# Sequence swaps in a nanobody against YbeM

Target, the putative protein YbeM from Escherichia coli: MMTTILTIHVPSTPGRAWNMLVALQAGNIVARYAKLHLYDAFAIQESRRVDAGNEIAPLLEVEGMKVGLMTCYDLRFPELALAQALQGAEILVLPAAWVRGPLKEHHWSTLLAARALDTTCYMVAAGECGNKNIGQSRIIDPFGVTIAAASEMPALIMAEVTPERVRQVRAQLPVLNNRRFAPPQLL

Starting nanobody, numbered sequentially along the chain: QVQLQESGGGLVQAGGSLRLSCTTSGFTSSYYVYSWFRQAPGEEREFVGAISWNGGSTDYADSVEGRFTISRDNAKNTFYLQMNSLKTEDTAVYYCARVAAIRIGGVIIYRNAVWGQGTQVTVSS

Predicted complex (target, then binder):
């Protein structure tokens, strides 16, 4: 079964919208996530026209694996990835239009690996390509290893994911069990 | 219950061609991805290639790119692996699998959820 994940803008109030991640199966919406962390940085202010989401989306289950939903700027906030991992996520998905700029590709690479490692999840990042966006889609395993990657150019990348790999890594690196802080709470 | 059955394996000389078939029983959907894997003795299974049920996307391992082609016949619930320019390194048991997949733009992740029994391909020099 193919699950398709994309982002759209959905009207909220006049002149405003949510930045909405949707998951589709058989032409039906099976999950929605309104982006929690709006991109208000580097002289950009997404919040001028976009409303922030107000909940962490329930995990999406696909063939016995639990999928956490994230969008672009959310990558910079470890609490969302962690909260979803504590709810049982094994895979984190991240569609993103990651903007070009000084060191932004380094931030992308560093944060993707860090999120995979600190949650022991697969990190699956789809980066838009183009004049304003860096591309560089990646699939990173629960041990922080990049198992597929694209350049700044459009490309198809593909990798197998397994719950067995997640379990193997978590047996060696049980960071979710060794925590000393309470689970993150959404404000 | 979904079942996969491979056929068409056998002995072939290097440089030759062979066509494998994978017949599926059960639910048809444009949302399933089907794949071929192979396993040589003493090695782990390696990805060969994949095709969406609707035939809109294919992908191949570098080692077979340009030599192998995956196609499908939805009316027969069958997909094929056409293997050309065979090398002795292609000797393996070939498996088909039904794949659950997630697509985000140009990124596909998948899980091999159902496996066939395998068919032996032997390439002699």
């Amino acid at each position: 079964m193919m699950t398709t994940i994309l982002t759209i803008h959905v009207p909220s109030t006049p002149g405003r919208a949510w930045n909405m991640l949707v998951a589709l199966q058989a032409g039906n919406i099976v999950a929605r996530y309104a982006k929690l962390h709006l991109y208000d940085a580097f002289a950009i202010q997404e919040s001028r026209r976009v409303d922030a989401g107000n909940e962490i989306a329930p995990l999406l289950e696909v063939e016995g694996m639990k999928v956490g939903l994230m969008t672009c700027y959310d990558l910079r906030f470890p609490e969302l990835a962690l909260a979803q991992a504590l709810q049982g996520a094994e895979i984190l998905v991240l569609p993103a239009a990651w903007v070009r700029g000084p060191l932004k590709e380094h931030h992308w690479s560093t944060l993707l690996a860090a999120r995979a490692l600190d949650t022991t999840c697969y990190m699956v990042a789809a980066g838009e390509c183009g004049n304003k966006n860096i591309g560089q889609s990646r699939i990173i395993d629960p041990f922080g290893v990049t198992i597929a990657a694209a350049s700044e150019m459009p490309a198809l990348i593909m990798a197998e994911v397994t719950p067995e790999r997640v379990r193997q890594v978590r047996a060696q690196l049980p960071v979710l069990n060794n925590r000393r802080f309470a689970p993150p709470q959404l404000l | 219950q979904v079942q996969l059955q491979e056929s068409g394996g056998g002995l072939v000389q290097a440089g030759g061609s062979l066509r494998l078939s994978c017949t599926t029983s059960g639910f048809t959907s444009s949302y399933y991805v089907y794949s071929w894997f192979r396993q040589a003795p003493g090695e782990e299974r390696e990805f060969v290639g994949a095709i969406s049920w609707n035939g809109g996307s294919t992908d191949y391992a570098d080692s077979v790119e340009g030599r192998f082609t995956i196609s499908r016949d939805n009316a027969k619930n069958t997909f094929y692996l056409q293997m050309n320019s065979l090398k002795t390194e292609d000797t393996a048991v070939y498996y088909c699998a039904r794949v659950a997949a997630i697509r985000i733009g140009g990124v596909i992740i998948y899980r091999n959820a159902v496996w066939g029994q395998g068919t032996q391909v032997t390439v002699s020099s």

All structures and binding effects here are computed predictions; none comes from a laboratory measurement.

## V107→I

Binder V107, in CDR3, rests against target A126, I139 and I157. V107→I within this binding loop has a neutral predicted influence on binding. Isoleucine also reaches target V124, A125 and S137, suggesting room for an extra carbon but little reward. The starting design remains the parent sequence, the best so far, on which each candidate is built.

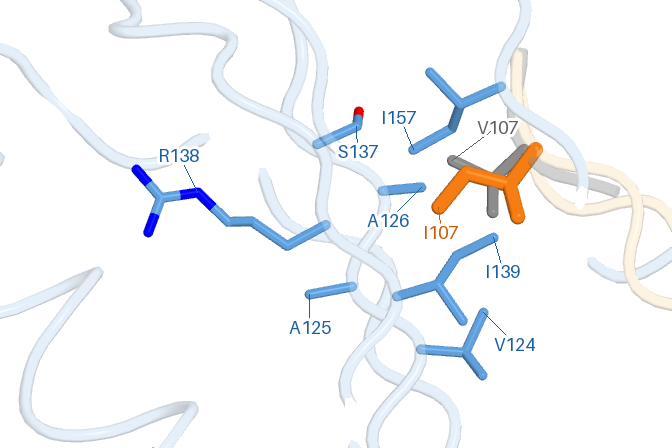
V107→I beside target A126, I139 and I157, with the old side chain gray, the new one orange and target residues blue. Here and below, any dashes link polar atoms that lie close in one sampled model; the text counts only contacts that most of the models share.

## R98→H + Y110→K

Binder R98 grazes target E63, while Y110 lies against target A159 and E160 and forms backbone hydrogen bonds with A159 and V161. If tested, this candidate should come out behind the parent sequence. No reliable pose emerges. Losing the aromatic ring may matter, but neither swap is isolated.

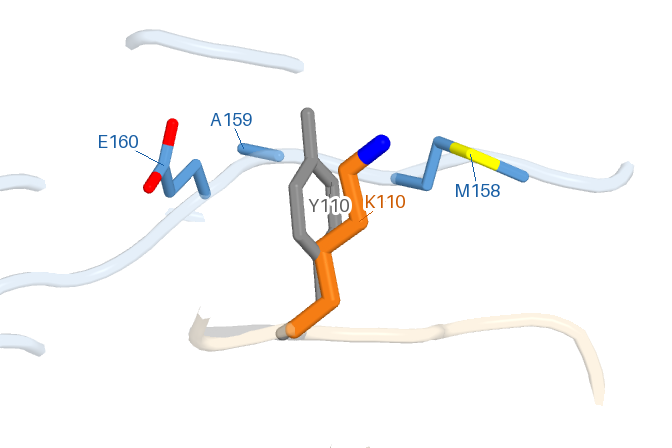
Y110→K near target M158, A159 and E160.

## R111→Y + N112→S

Binder R111 hydrogen-bonds to the target's E63 backbone and touches M65 and P163; binder N112 hydrogen-bonds to target E160. Following these CDR3 swaps, the target is predicted to be bound worse than by the parent sequence. The binder cannot be placed confidently; disrupted polar contacts are one possible cause.

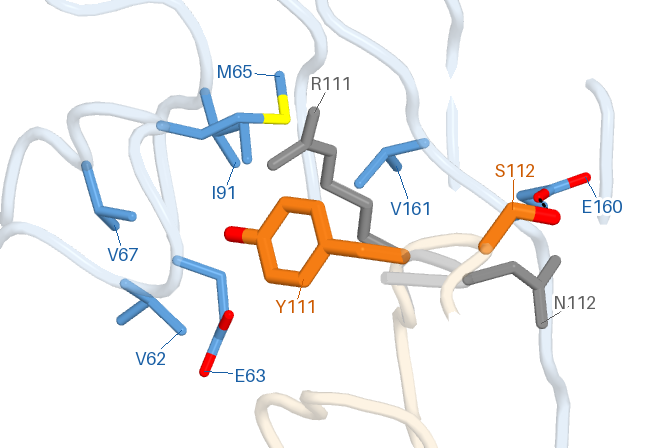
R111→Y + N112→S near target E63, M65 and E160.

## G106→M

Binder G106, in CDR3, shares a backbone hydrogen bond with target I157. Once G106→M is introduced, the modelled interaction persists at about the same strength. Methionine keeps that bond and meets target P154, A155 and L156, so the backbone may be what counts here.

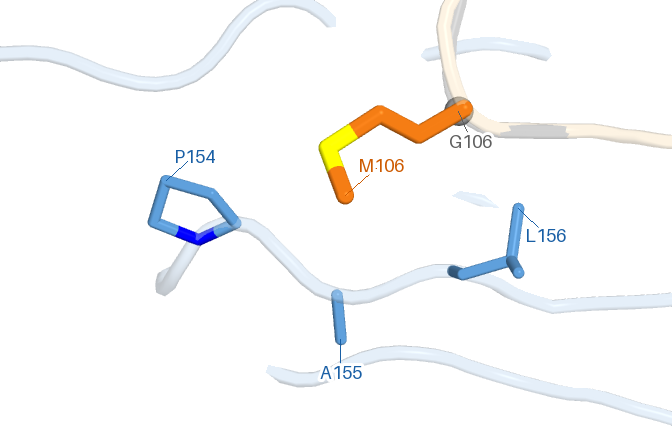
G106→M beside target P154, A155 and L156.

## Y31→F + A101→V

Binder Y31 (CDR1) and A101 (CDR3) both form backbone hydrogen bonds with target M1; A101 also bonds to target T3 and touches M2. For this variant, the computed interface binds much as before. F31 bonds to target M2 instead and touches M1 and A26. V101 loses the M2 contact but retains its backbone bonds, which may explain the tolerance.

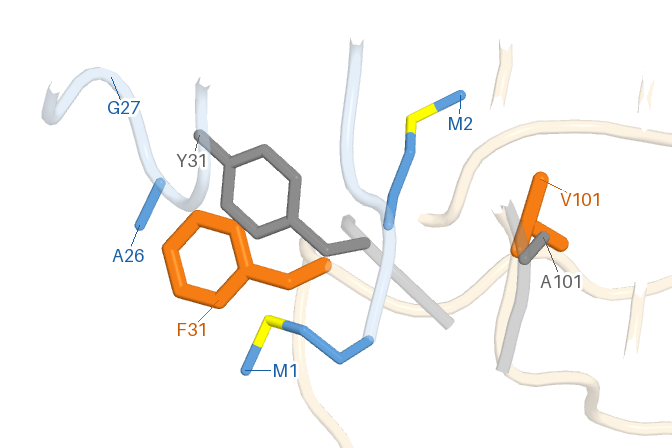
Y31→F + A101→V near target M1, M2 and A26.

## Y31→M + V99→H

Binder Y31 and CDR3 residue V99 each pair with the backbone of target M1. The short version for these swaps: likely no change in predicted binding. Both bonds disappear, with M31 touching target M2 and H99 finding no stable partner, so these links appear dispensable or compensated elsewhere.

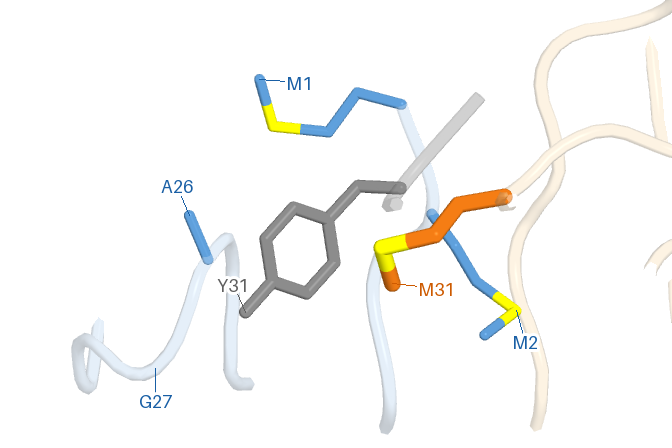
Y31→M near target M1, M2 and A26.

## Y32→L + I104→L

Binder Y32 (CDR1) leans on target M1, and I104 (CDR3) sits among target I5, V93, P95 and A126. Together, the two leucines have a neutral computed influence on binding. L32 only brushes M1, while L104 keeps the same partners, plausibly because an equally sized aliphatic group suits this nonpolar patch.

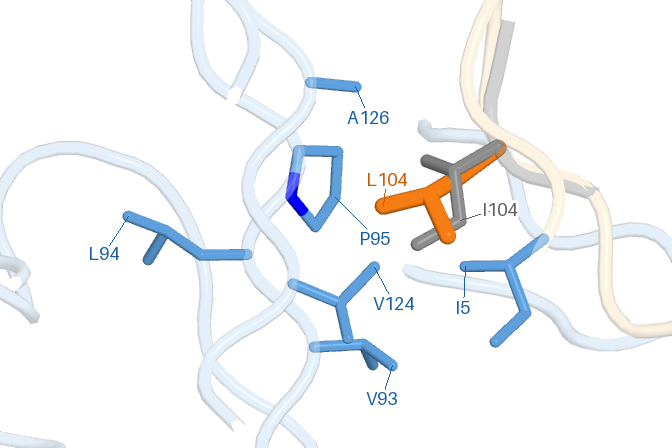
I104→L among target I5, V93, P95 and A126.

## V107→F

Binder V107 faces the hydrophobic target residues A126, I139 and I157. If V107→F is tested, it should come out far behind the parent sequence. The model yields no trustworthy pose. Since isoleucine fits, the likely problem is a rigid ring too large for the space.

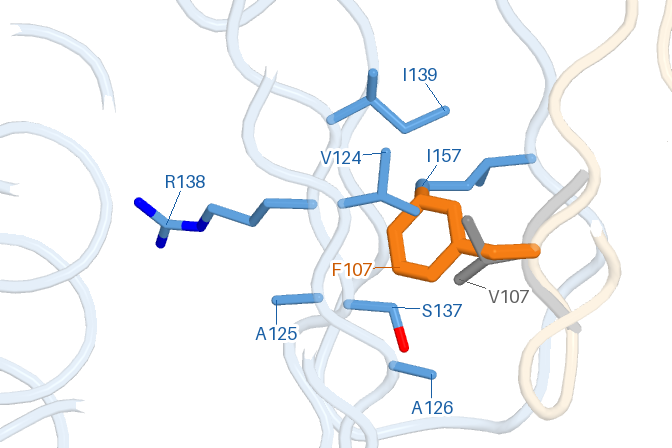
V107→F beside target A126, I139 and I157.

## Y32→L + V107→I

Binder Y32 contacts target M1, and V107 contacts target A126, I139 and I157. Following both swaps, the target is expected to be bound about as well as by the parent sequence. L32 skims target M1 and E63, and I107 again extends to V124, A125 and S137. The wider contact seems to add little.

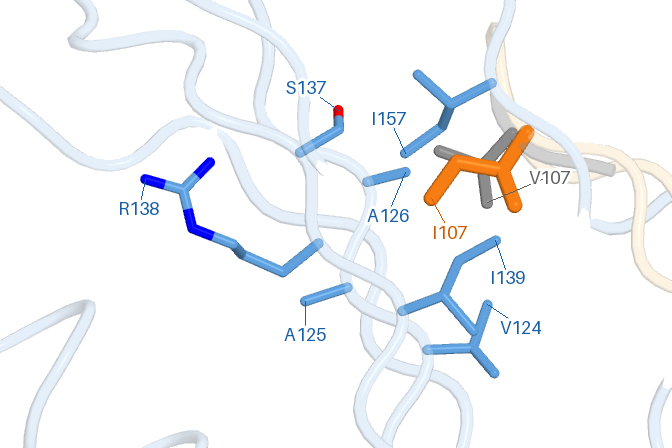
V107→I near target V124, A125, A126 and S137.

## G106→R + V107→I

Binder G106 pairs with the target's I157 backbone, next to V107 in its hydrophobic site. Once these swaps are introduced, predicted binding remains essentially unaltered. R106 keeps the backbone bond and touches target P154 and A155, while I107 repeats its wider contacts. Position 106 apparently accepts long side chains, charged or not.

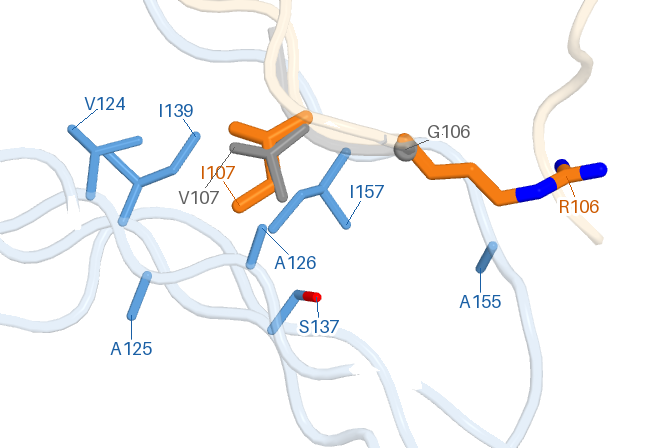
G106→R + V107→I near target A126, I139, A155 and I157.

## R98→F

Binder R98, at the start of CDR3, has only a glancing contact with target E63. For the R98→F variant, the modelled interface binds about the same. F98 makes no lasting target contact, consistent with a peripheral position.

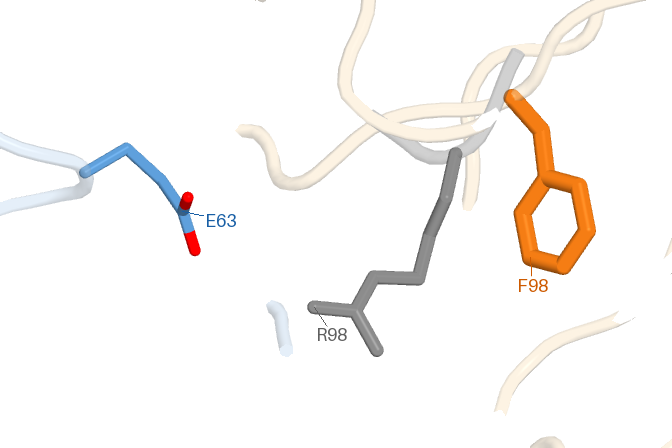
R98→F with target E63.

## Y32→M

Binder Y32 lies against target M1. The short version for Y32→M: binding is predicted to stay about level. Methionine hardly reaches M1, suggesting, as leucine does, that the ring contributes little. The parent sequence is still the starting design.

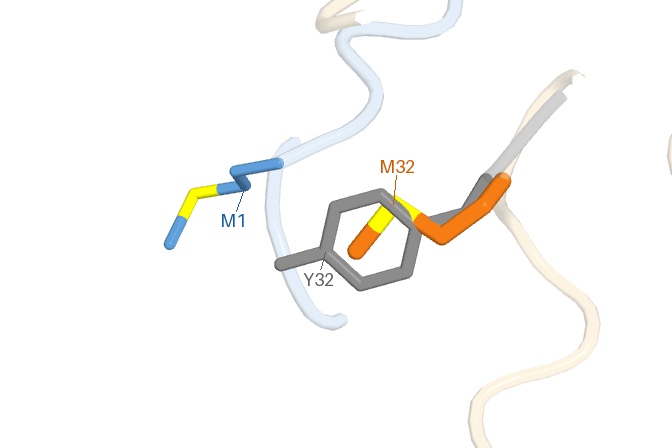
Y32→M near target M1, with the old binder overlaid on the new pose.

## Y31→K

Binder Y31 holds target M1 through a backbone hydrogen bond. Y31→K within CDR1 is predicted to favor binding. Lysine retains the bond and also lies against M1. Elsewhere, binder F37, F47 and R111 gain contacts with target M158, L156 and E63, respectively, and binder N112 loses its bond to E160. Similar shifts occur in neutral candidates, so the contacts do not clearly explain the gain. K31 is carried into the new parent sequence.

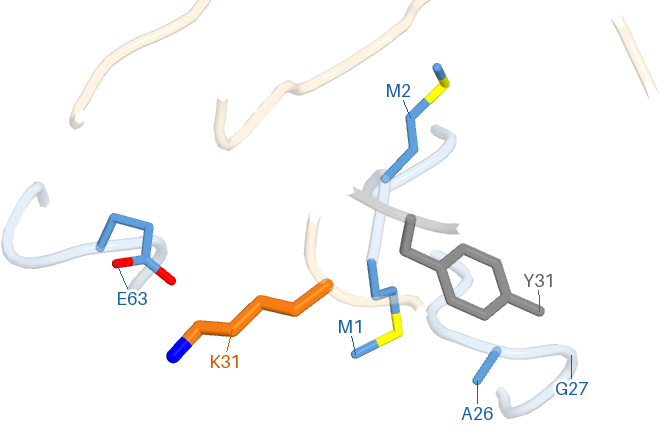
Y31→K near target M1, M2, A26 and E63.

## S30→D + V99→I

In this parent sequence, neither binder S30 (CDR1) nor V99 touches the target consistently. If tested, this candidate should come out ahead. D30 still has no stable partner, I99 brushes target M1 and M158, and binder A101 gains contact with target M2. A subtle adjustment of the loops is possible, though neither swap can be credited alone. Both are carried forward.

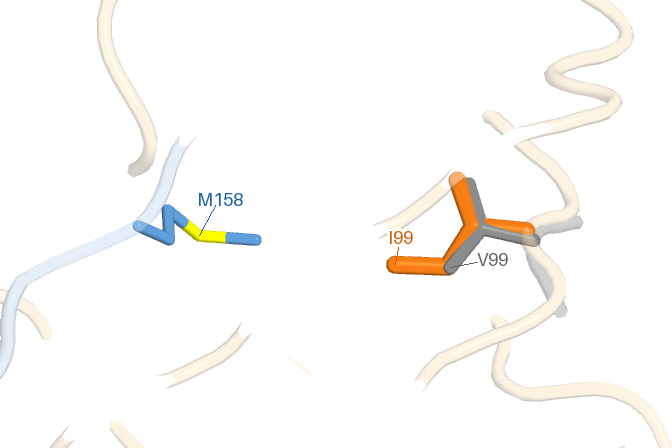
V99→I near target M158.

## I109→M + Y110→V

In CDR3, binder I109 nestles among target I91, V124, I139 and V161, while Y110 covers target M158, A159 and E160. Following these swaps, the target is predicted to be bound far worse than by the parent sequence. M109 loses I139, and V110 loses packing against M158 and A159 despite keeping its backbone bonds. Poorer hydrophobic fit at either position may be responsible, and a new salt bridge from binder K31 to target E63 does not offset the loss.

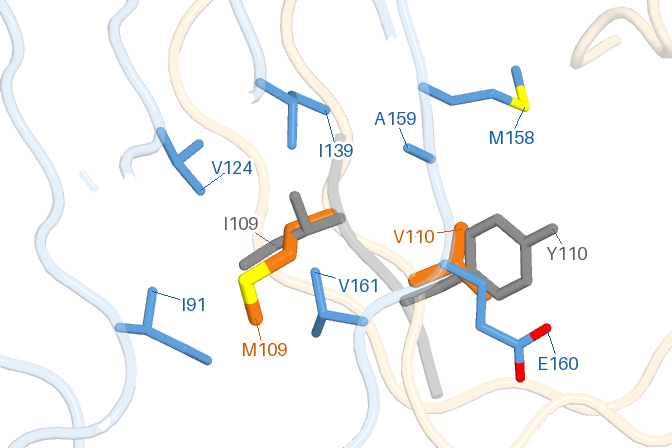
I109→M + Y110→V near target I91, I139, M158 and A159.

## R103→I

Binder R103, in CDR3, touches target M2 and pairs with the backbone of T3 and I5. Once R103→I is introduced, the modelled interaction probably weakens. Isoleucine preserves those contacts, but binder A101 and I104 lose target M2 and P95, respectively. Its branched side chain may nudge the neighbors out of place.

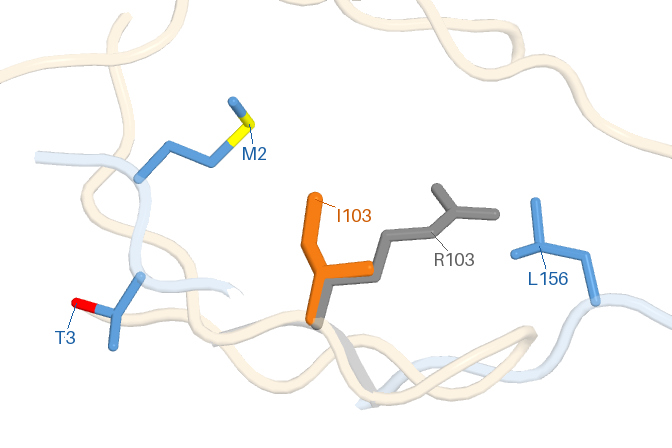
R103→I near target M2, T3 and L156.

## K31→Y

Binder K31 now bonds to the target's M1 backbone and touches A26. With tyrosine restored, the computed interface binds no differently to any clear degree. Y31 bonds to target M1 and M2 and lies against M1 and A26. Lysine's earlier advantage may therefore depend on the surrounding sequence. The parent sequence keeps K31.

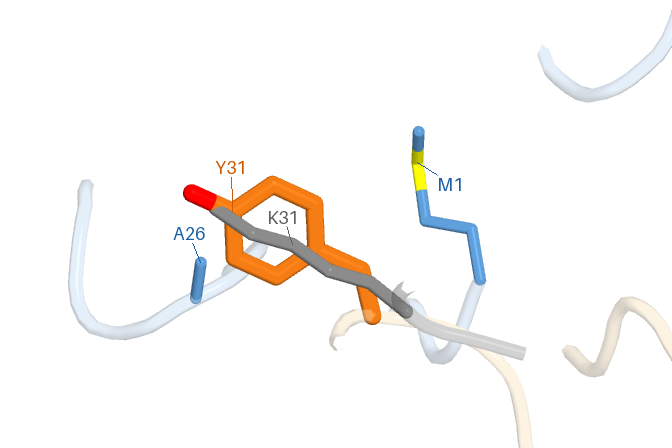
K31→Y beside target M1 and A26.

## R103→N + V107→T

Binder R103 meets target M2, T3 and I5, and V107 meets target A126, I139 and I157. The short version for this pair: likely no change in modelled binding. N103 keeps the backbone bonds but loses M2. T107 retains valine's partners and hydrogen-bonds to target S137, which may offset the cost of placing a hydroxyl in a nonpolar site.

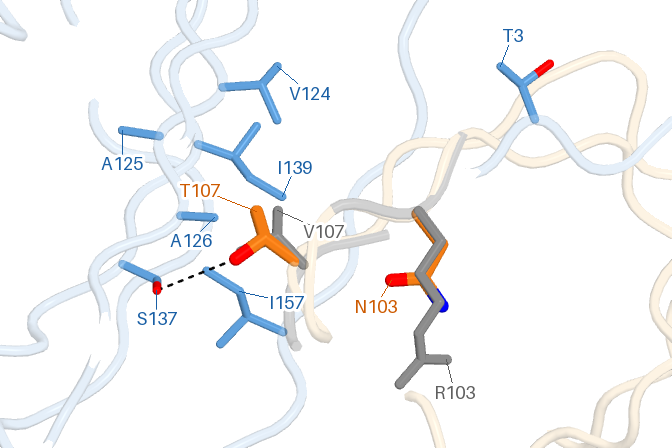
R103→N + V107→T near target T3, A126, S137 and I139.

## V33→L

Binder V33 rests on target M2. V33→L within CDR1 favors binding in the prediction. Leucine touches the same methionine, while binder A101 loses its contact with it. The longer side chain may fit M2 better, although no new partner explains the gain. L33 is kept.

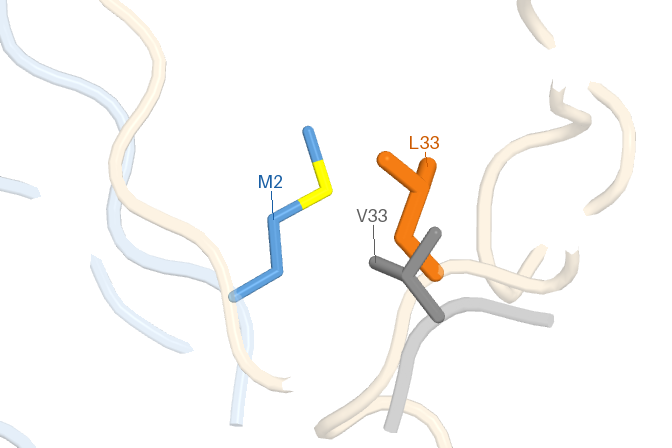
V33→L beside target M2.

## S30→D + Y31→K + V33→L + V99→I

The best design overall carries these four swaps. It is predicted to bind far better than the starting nanobody, with moderate confidence in the modelled interface.

Final sequence: QVQLQESGGGLVQAGGSLRLSCTTSGFTSDKYLYSWFRQAPGEEREFVGAISWNGGSTDYADSVEGRFTISRDNAKNTFYLQMNSLKTEDTAVYYCARIAAIRIGGVIIYRNAVWGQGTQVTVSS

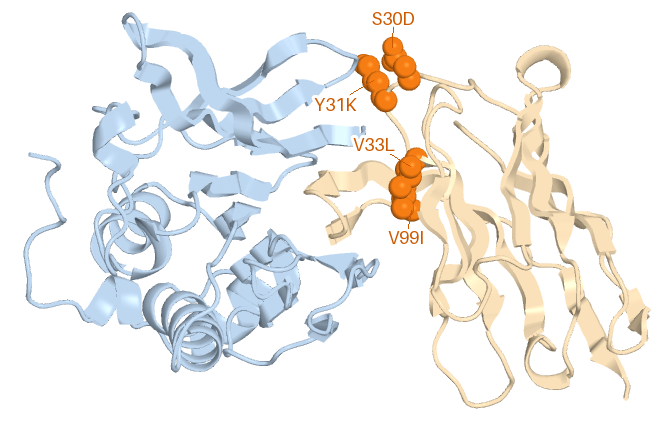
The final complex, with the target pale blue, the binder pale orange and side chains that differ from the start as orange spheres.

## What YbeM wants from a binder

The predictions favor a CDR3 that pairs backbones with two target segments: binder 101 and 103 with target M1, T3 and I5, and binder 106, 108 and 110 with target I157, A159 and V161. Aliphatic side chains supply much of the packing, including binder I102, isoleucine or leucine at 104, I108 and I109. Position 107 suits compact, branched valine or isoleucine, with threonine tolerated alongside N103.

They also favor keeping binder I109 with Y110, and the polar pair R111 and N112 near target E63, although these are only varied in double swaps. Phenylalanine at 107 is best avoided, as probably is isoleucine at 103.

Binder positions 32 and 106 are permissive. The predicted gains arise around the target's N-terminus: leucine at binder 33, the combination of D30 and I99, and lysine at 31, whose benefit appears only in the starting background.